The nanobody studied here covers a mixed surface on a DUF5678 domain-containing protein from a Chloroflexota bacterium: an arginine-rich helix, a second helix and adjoining loop bearing nonpolar side chains, and an extended stretch near the C-terminus.

Target sequence: MLTVTLKPDMAEQINQMANSNQATAEDFVDSILRQHVRAFRREKIRAESNAFEEQKQSLLDQYRGEYVAVHEGKVIDHDPSLRALHLRVFAKLGHTPVLLKKVTDEPDRVLVFRSPKIVRNGA

Starting nanobody: QVQLQQSGGGLVQAGGSLRLSCAASGRTSSIYSVGWFRQAPGKEREFVGGIFIESGVTTYADSVRGRFTISRDDAKATVYLQMNSLKPEDTAVYYCATDRVPHFWFDPDDFEIWGQGTQVTVSS

All structures, and every verdict on whether a change strengthens, weakens or maintains binding, are computed rather than measured. Numbering is sequential along each chain, and residues belong to the binder unless marked as the target's.

Of the three binding loops, CDR1 initially lies along target Val110, Leu111 and Phe113, while CDR2 rests against target Leu82, Arg83, His86 and Leu87. CDR3 spans the target's arginine-rich helix and the patch around target Phe90. Each mutant is made from the current lead, the best design so far, and compared with it.

What do p.Ser55Phe and p.Val57Ile do in CDR2?

Result: The pair is predicted to be very harmful and is dropped. In the current lead, Ser55 touches target Leu82 and hydrogen-bonds to target His86, while Val57 lies against target Arg83, His86 and Leu87. The mutant cannot be placed reliably. A phenyl ring may be too bulky for the serine's space, though neither substitution is tested alone.

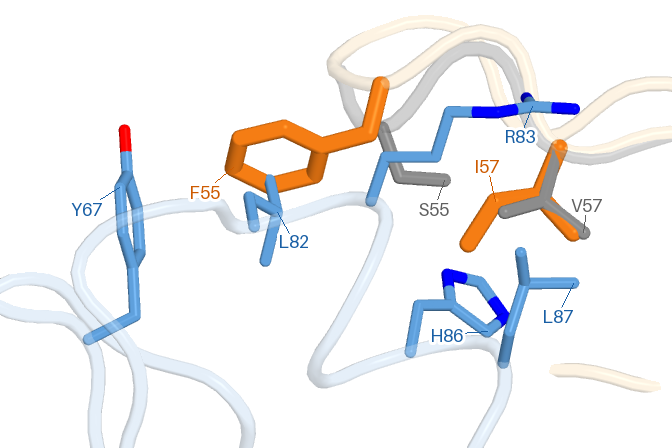
The substitutions p.Ser55Phe and p.Val57Ile are overlaid on the earlier pose near target Leu82, His86 and Leu87, with old side chains gray, new ones orange and target residues blue. Dashes in these pictures mark polar contacts in a single prediction; only those that persist from model to model count as bonds in the text.

How does p.Val57Glu in CDR2 fare with p.Trp105Gln and p.Asp110Glu in CDR3?

Result: This mutant ranks far lower and is discarded, with no dependable binding geometry. It puts a charge at Val57's packing site, removes the ring that meets target Arg41, His95 and Pro97, and lengthens an acid paired with target Arg38 and Arg41. Any of these could contribute.

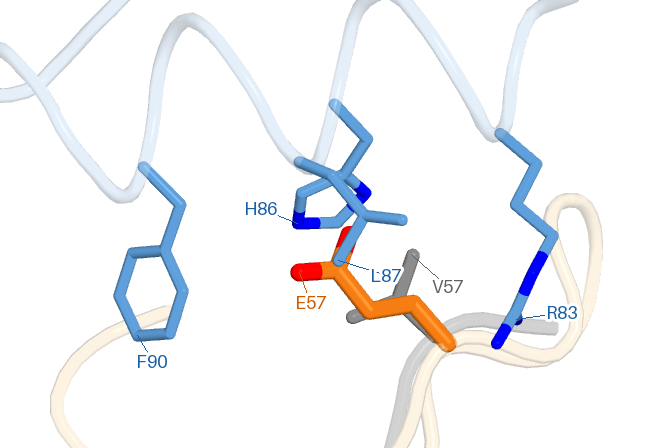
Here p.Val57Glu is overlaid on the earlier pose beside target Arg83, His86 and Leu87.

What follows from p.Ser29Asn in CDR1 and p.Asp109Phe in CDR3?

Result: They are predicted to be harmless but bring no gain, so the current lead stays. The binder shifts, and Asn29 only grazes target Val110 and Leu111, where serine makes a packing contact and a backbone hydrogen bond. Phe109 still touches target Arg34 but cannot form the aspartate's salt bridge. Relief of repulsion from target Asp30 may offset that loss.

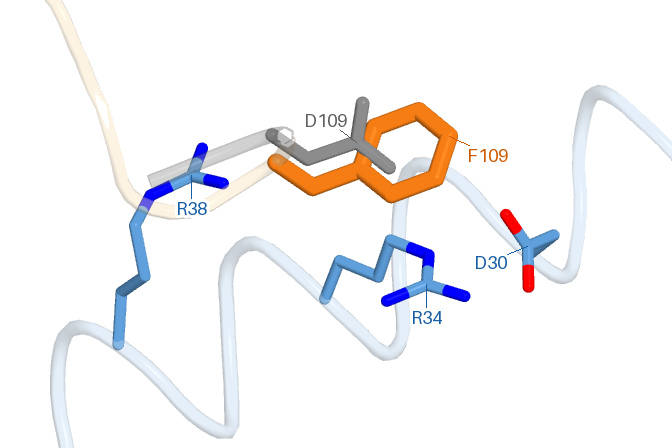
The view shows p.Asp109Phe with target Asp30, Arg34 and Arg38.

How does CDR2 respond to p.Gly56Ala and p.Val57Ser?

Result: A much weaker binder is expected, and neither substitution is kept. The current lead's Gly56 backbone hydrogen-bonds to target Arg83, but the mutant's placement is uncertain. Alanine may restrict a turn that glycine allows, and serine offers less nonpolar surface than valine to target Leu87.

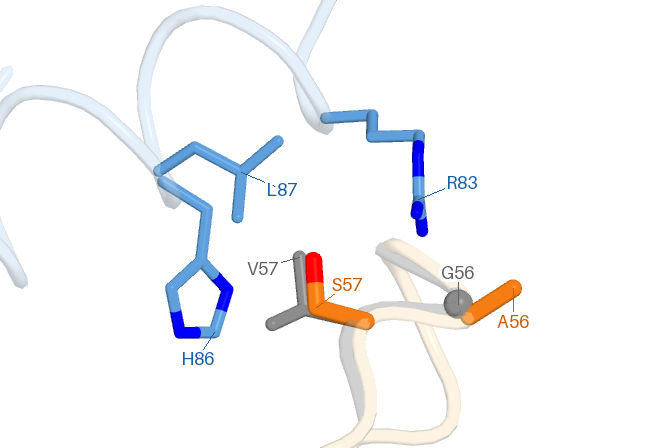
Both p.Gly56Ala and p.Val57Ser appear on the earlier pose with target Arg83, His86 and Leu87.

What happens when p.Ser55Ala in CDR2 accompanies p.Phe104Met in CDR3?

Result: The mutant comes out behind in the prediction and is set aside. Alanine lacks the hydroxyl that bonds to target His86, and methionine replaces a ring nestled among target His86, Val89, Phe90, Gly94, His95 and Leu100. Without a trustworthy model of the new complex, the cause stays open.

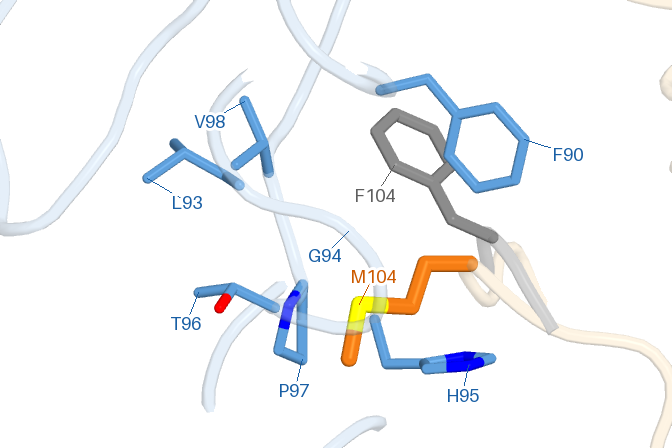
An overlay on the earlier pose shows p.Phe104Met near target Phe90, Gly94 and His95.

What about p.Gly26Asn in CDR1 with p.Val101Gln and p.Phe104Met in CDR3?

Result: This combination ranks higher and becomes the current lead. Position 26 has no consistent target contact before or after, and Gln101 gives up valine's contact with target Arg42. Met104 settles against target His86, Val98 and Leu100 as the binder shifts. Pro102 gains target Leu99, Trp105 trades target His95 for target Ile45, and Asp110 switches a salt bridge from target Arg41 to target Arg42, while Asp109 loses its bridge to target Arg34. Flexible methionine may permit this repositioning, but no single substitution can take the credit.

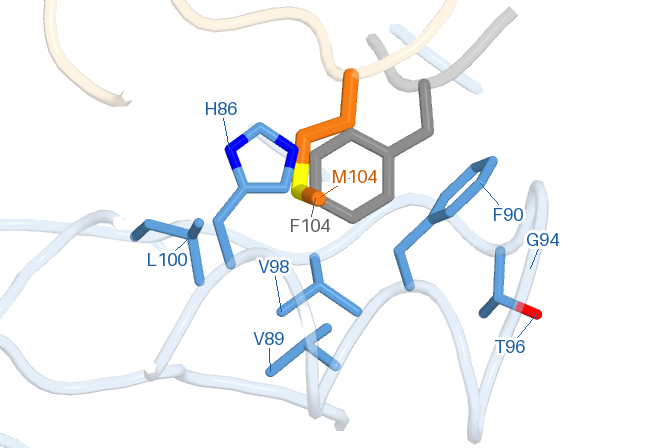
The close-up shows p.Phe104Met among target His86, Phe90, Val98 and Leu100.

Where do p.Ser55Asp and p.Thr59Val, both in CDR2, leave the design?

Result: It falls far behind in the prediction, and both are dropped. Thr59 has no lasting target contact in the current lead, whereas Ser55 sits against target Leu82 and His86. No reliable complex emerges, possibly because a carboxylate at 55 is costly to withdraw from water.

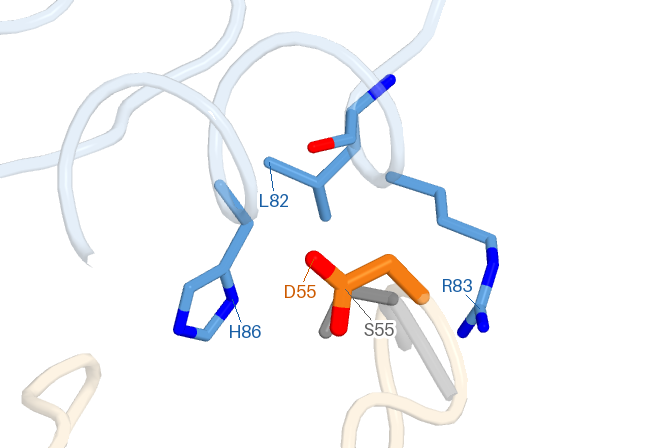
On the earlier pose, p.Ser55Asp is drawn with target Leu82, Arg83 and His86.

What is the effect of p.Arg27Tyr in CDR1 and p.Asp107Ala in CDR3?

Result: The mutant ranks about level, and the current lead is retained. Tyr27 leans on target Val112, whereas arginine meets target Phe113, and Ala107 forfeits a salt bridge to target Arg41. Elsewhere, Ser30 gains a hydrogen bond to the target Leu111 backbone, while Glu54 loses one to target Tyr67. Such gains and losses plausibly cancel.

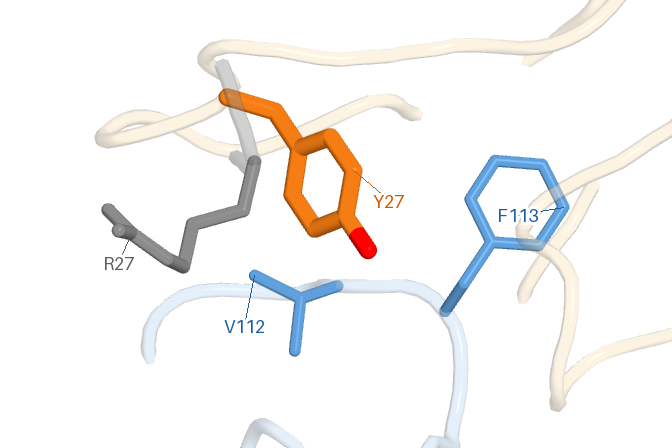
With the old binder laid onto the new pose, p.Arg27Tyr appears beside target Val112 and Phe113.

How does p.Ser29Asp in CDR1 combine with p.Ser55Glu and p.Val57Leu in CDR2?

Result: The set is predicted to be strongly harmful and is not kept. Ser29 has no regular target partner in the current lead, so suspicion falls on CDR2. Glutamate brings length and charge next to target Leu82, and leucine changes the shape facing target His86 and Leu87. The mutant's own contacts remain unresolved.

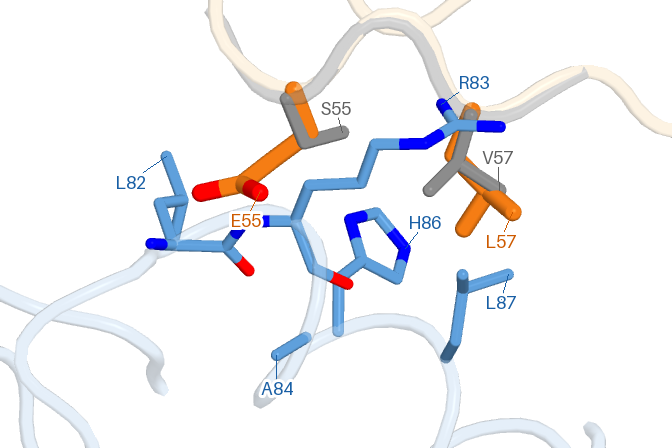
The earlier pose carries p.Ser55Glu and p.Val57Leu near target Leu82, His86 and Leu87.

What comes of p.Phe52Gln and p.Thr59Val in CDR2?

Result: This mutant is expected to be a far weaker binder and is discarded. It finds no convincing position on the target. Phe52 rests against target His86, and polar glutamine may be a poor replacement for that flat ring. However, both mutants carrying Val59 rank far lower, so an indirect effect on the loop is also possible.

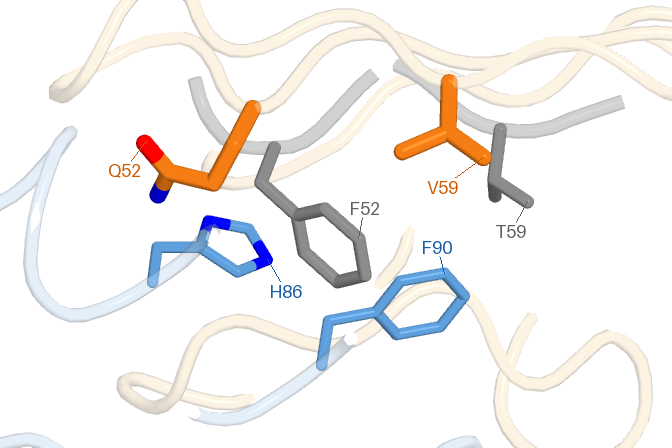
Target His86 and Phe90 are shown with p.Phe52Gln and p.Thr59Val.

How does p.Ser55Ala in CDR2 fare with p.Asp109Glu in CDR3?

Result: The pair is predicted to be helpful, and both enter the current lead. Ala55 keeps contact with target Leu82 but loses the hydrogen bonds to target Arg83 and His86. Glu109 still touches target Arg38 and bonds through its backbone to target Arg42, without aspartate's salt bridge to the former. These contacts do not explain the gain. Ala55 and Met104, which rank lower together in the starting nanobody, now coexist, suggesting that context matters.

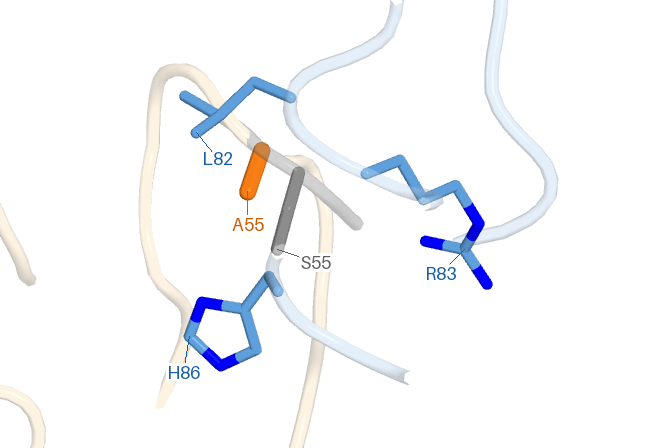
Here p.Ser55Ala is seen with target Leu82, Arg83 and His86.

What do p.Ser30Thr in CDR1 and p.Glu54Asp and p.Val57Ile in CDR2 produce?

Result: The mutant ranks far lower and is dropped, its placement uncertain. In the current lead, Ser30 only brushes target Val110 and Leu111, while Glu54 hydrogen-bonds to target Tyr67 and lies against target Leu82. The shorter aspartate may not reach, although added bulk at 30 or 57 could also matter.

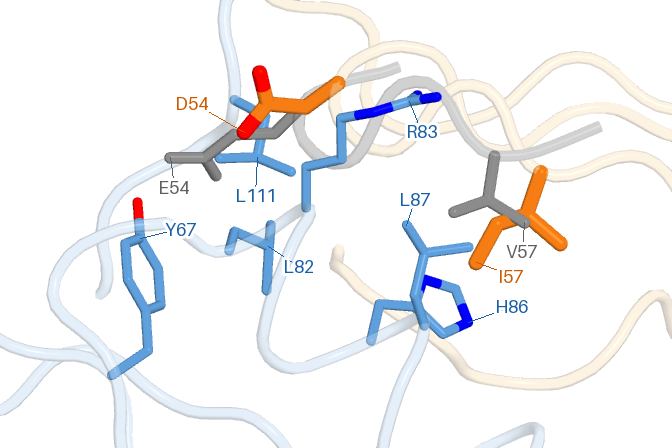
The view places p.Glu54Asp and p.Val57Ile near target Tyr67, Leu82 and Leu87.

What happens with p.Arg27Ile in CDR1 and p.Asp110Trp in CDR3?

Result: Much weaker binding is predicted, so the current lead stands. Arg27 only skims target Val112 and Phe113, but Asp110 forms a salt bridge with target Arg42. Replacing that acid with a large neutral ring seems the likelier cost, though no reliable structure confirms it.

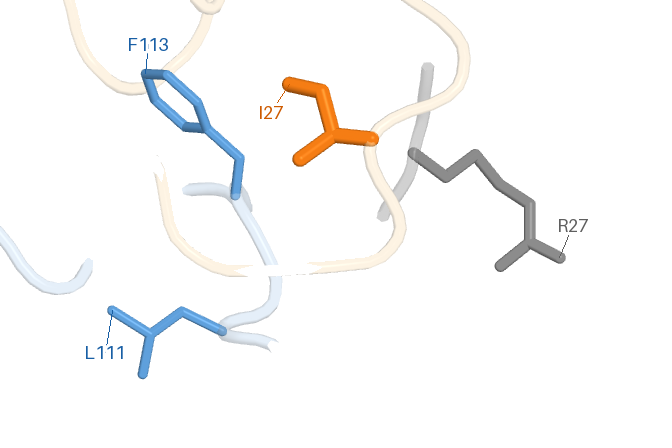
Superimposed on the earlier pose, p.Arg27Ile appears with target Leu111 and Phe113.

How do p.Arg27Pro and p.Ser29Asp in CDR1 work with p.Pro102Ile in CDR3?

Result: They come out far behind in the prediction, and none is kept. Arg27 and Ser29 touch the target only lightly, while Pro102 sits against target Leu99. The mutant has no well-defined binding mode. Because proline constrains the backbone, adding one and removing another may reshape both loops.

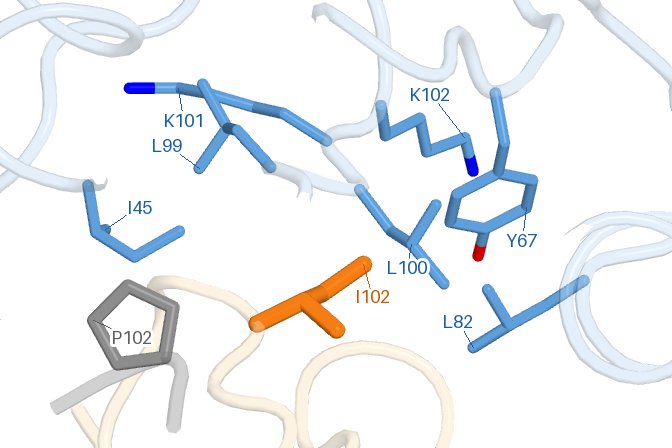
The close-up shows p.Pro102Ile with target Ile45, Leu99 and Leu100.

What follows from p.Val57Ile in CDR2 and p.Arg100Asp in CDR3?

Result: This mutant comes out far ahead in the prediction and becomes the current lead. Arg100 has no steady partner, whereas Asp100 forms a salt bridge with target Arg42. Ile57 keeps valine's contacts with target His86 and Leu87 and also reaches target Arg83. The binder shifts, bringing Arg27 and Ser30 against target Val112 and Leu111 respectively, while Pro102 leaves target Leu99. Reversing a positive charge beside an arginine-rich helix is a plausible explanation, but the substitutions are not separated. Isoleucine's presence in two low-ranking mutants evidently does not rule it out.

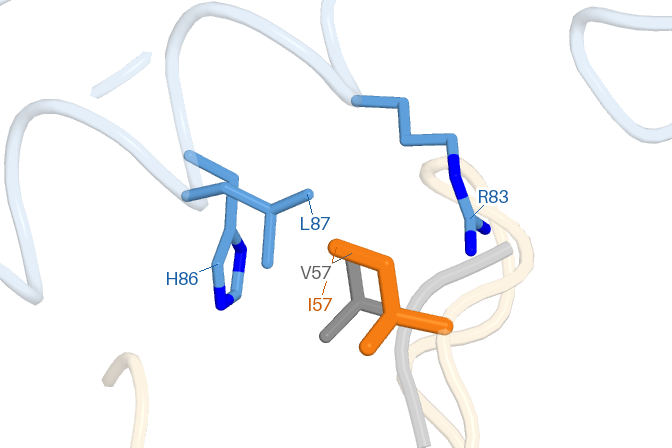
Target Arg83, His86 and Leu87 are drawn around p.Val57Ile.

This mutant is the best design overall, ranking far above the start with a confidently modelled interface. It carries p.Gly26Asn, p.Ser55Ala, p.Val57Ile, p.Arg100Asp, p.Val101Gln, p.Phe104Met and p.Asp109Glu.

Final nanobody: QVQLQQSGGGLVQAGGSLRLSCAASNRTSSIYSVGWFRQAPGKEREFVGGIFIEAGITTYADSVRGRFTISRDDAKATVYLQMNSLKPEDTAVYYCATDDQPHMWFDPEDFEIWGQGTQVTVSS

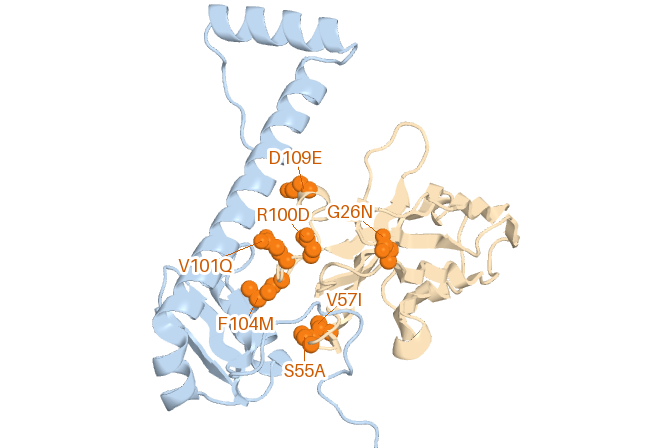
The whole final complex shows the target in pale blue, the binder in pale orange and side chains that differ from the start as orange spheres.

Against this target, the predictions favor an acidic CDR3, with Asp100, Asp107, Glu109, Asp110 and Glu112 facing target Arg34, Arg38, Arg41 and Arg42. Large nonpolar side chains, Met104 and Trp105, cover the patch around target Phe90. In CDR2, the favored pattern is an aromatic ring at 52, glutamate at 54 reaching target Tyr67, a small neutral residue at 55, glycine at 56, and valine or isoleucine at 57. CDR1 hydrogen-bonds to the target Leu111 backbone, while Ile53 and framework residues Asp74, Ala77 and Val79 surround target Phe113.

The predictions disfavor combinations that put bulk or negative charge at 55, make 52 or 57 polar, or remove Trp105 or the acid at 110. Every mutant changes several residues at once, so each of these preferences remains an inference.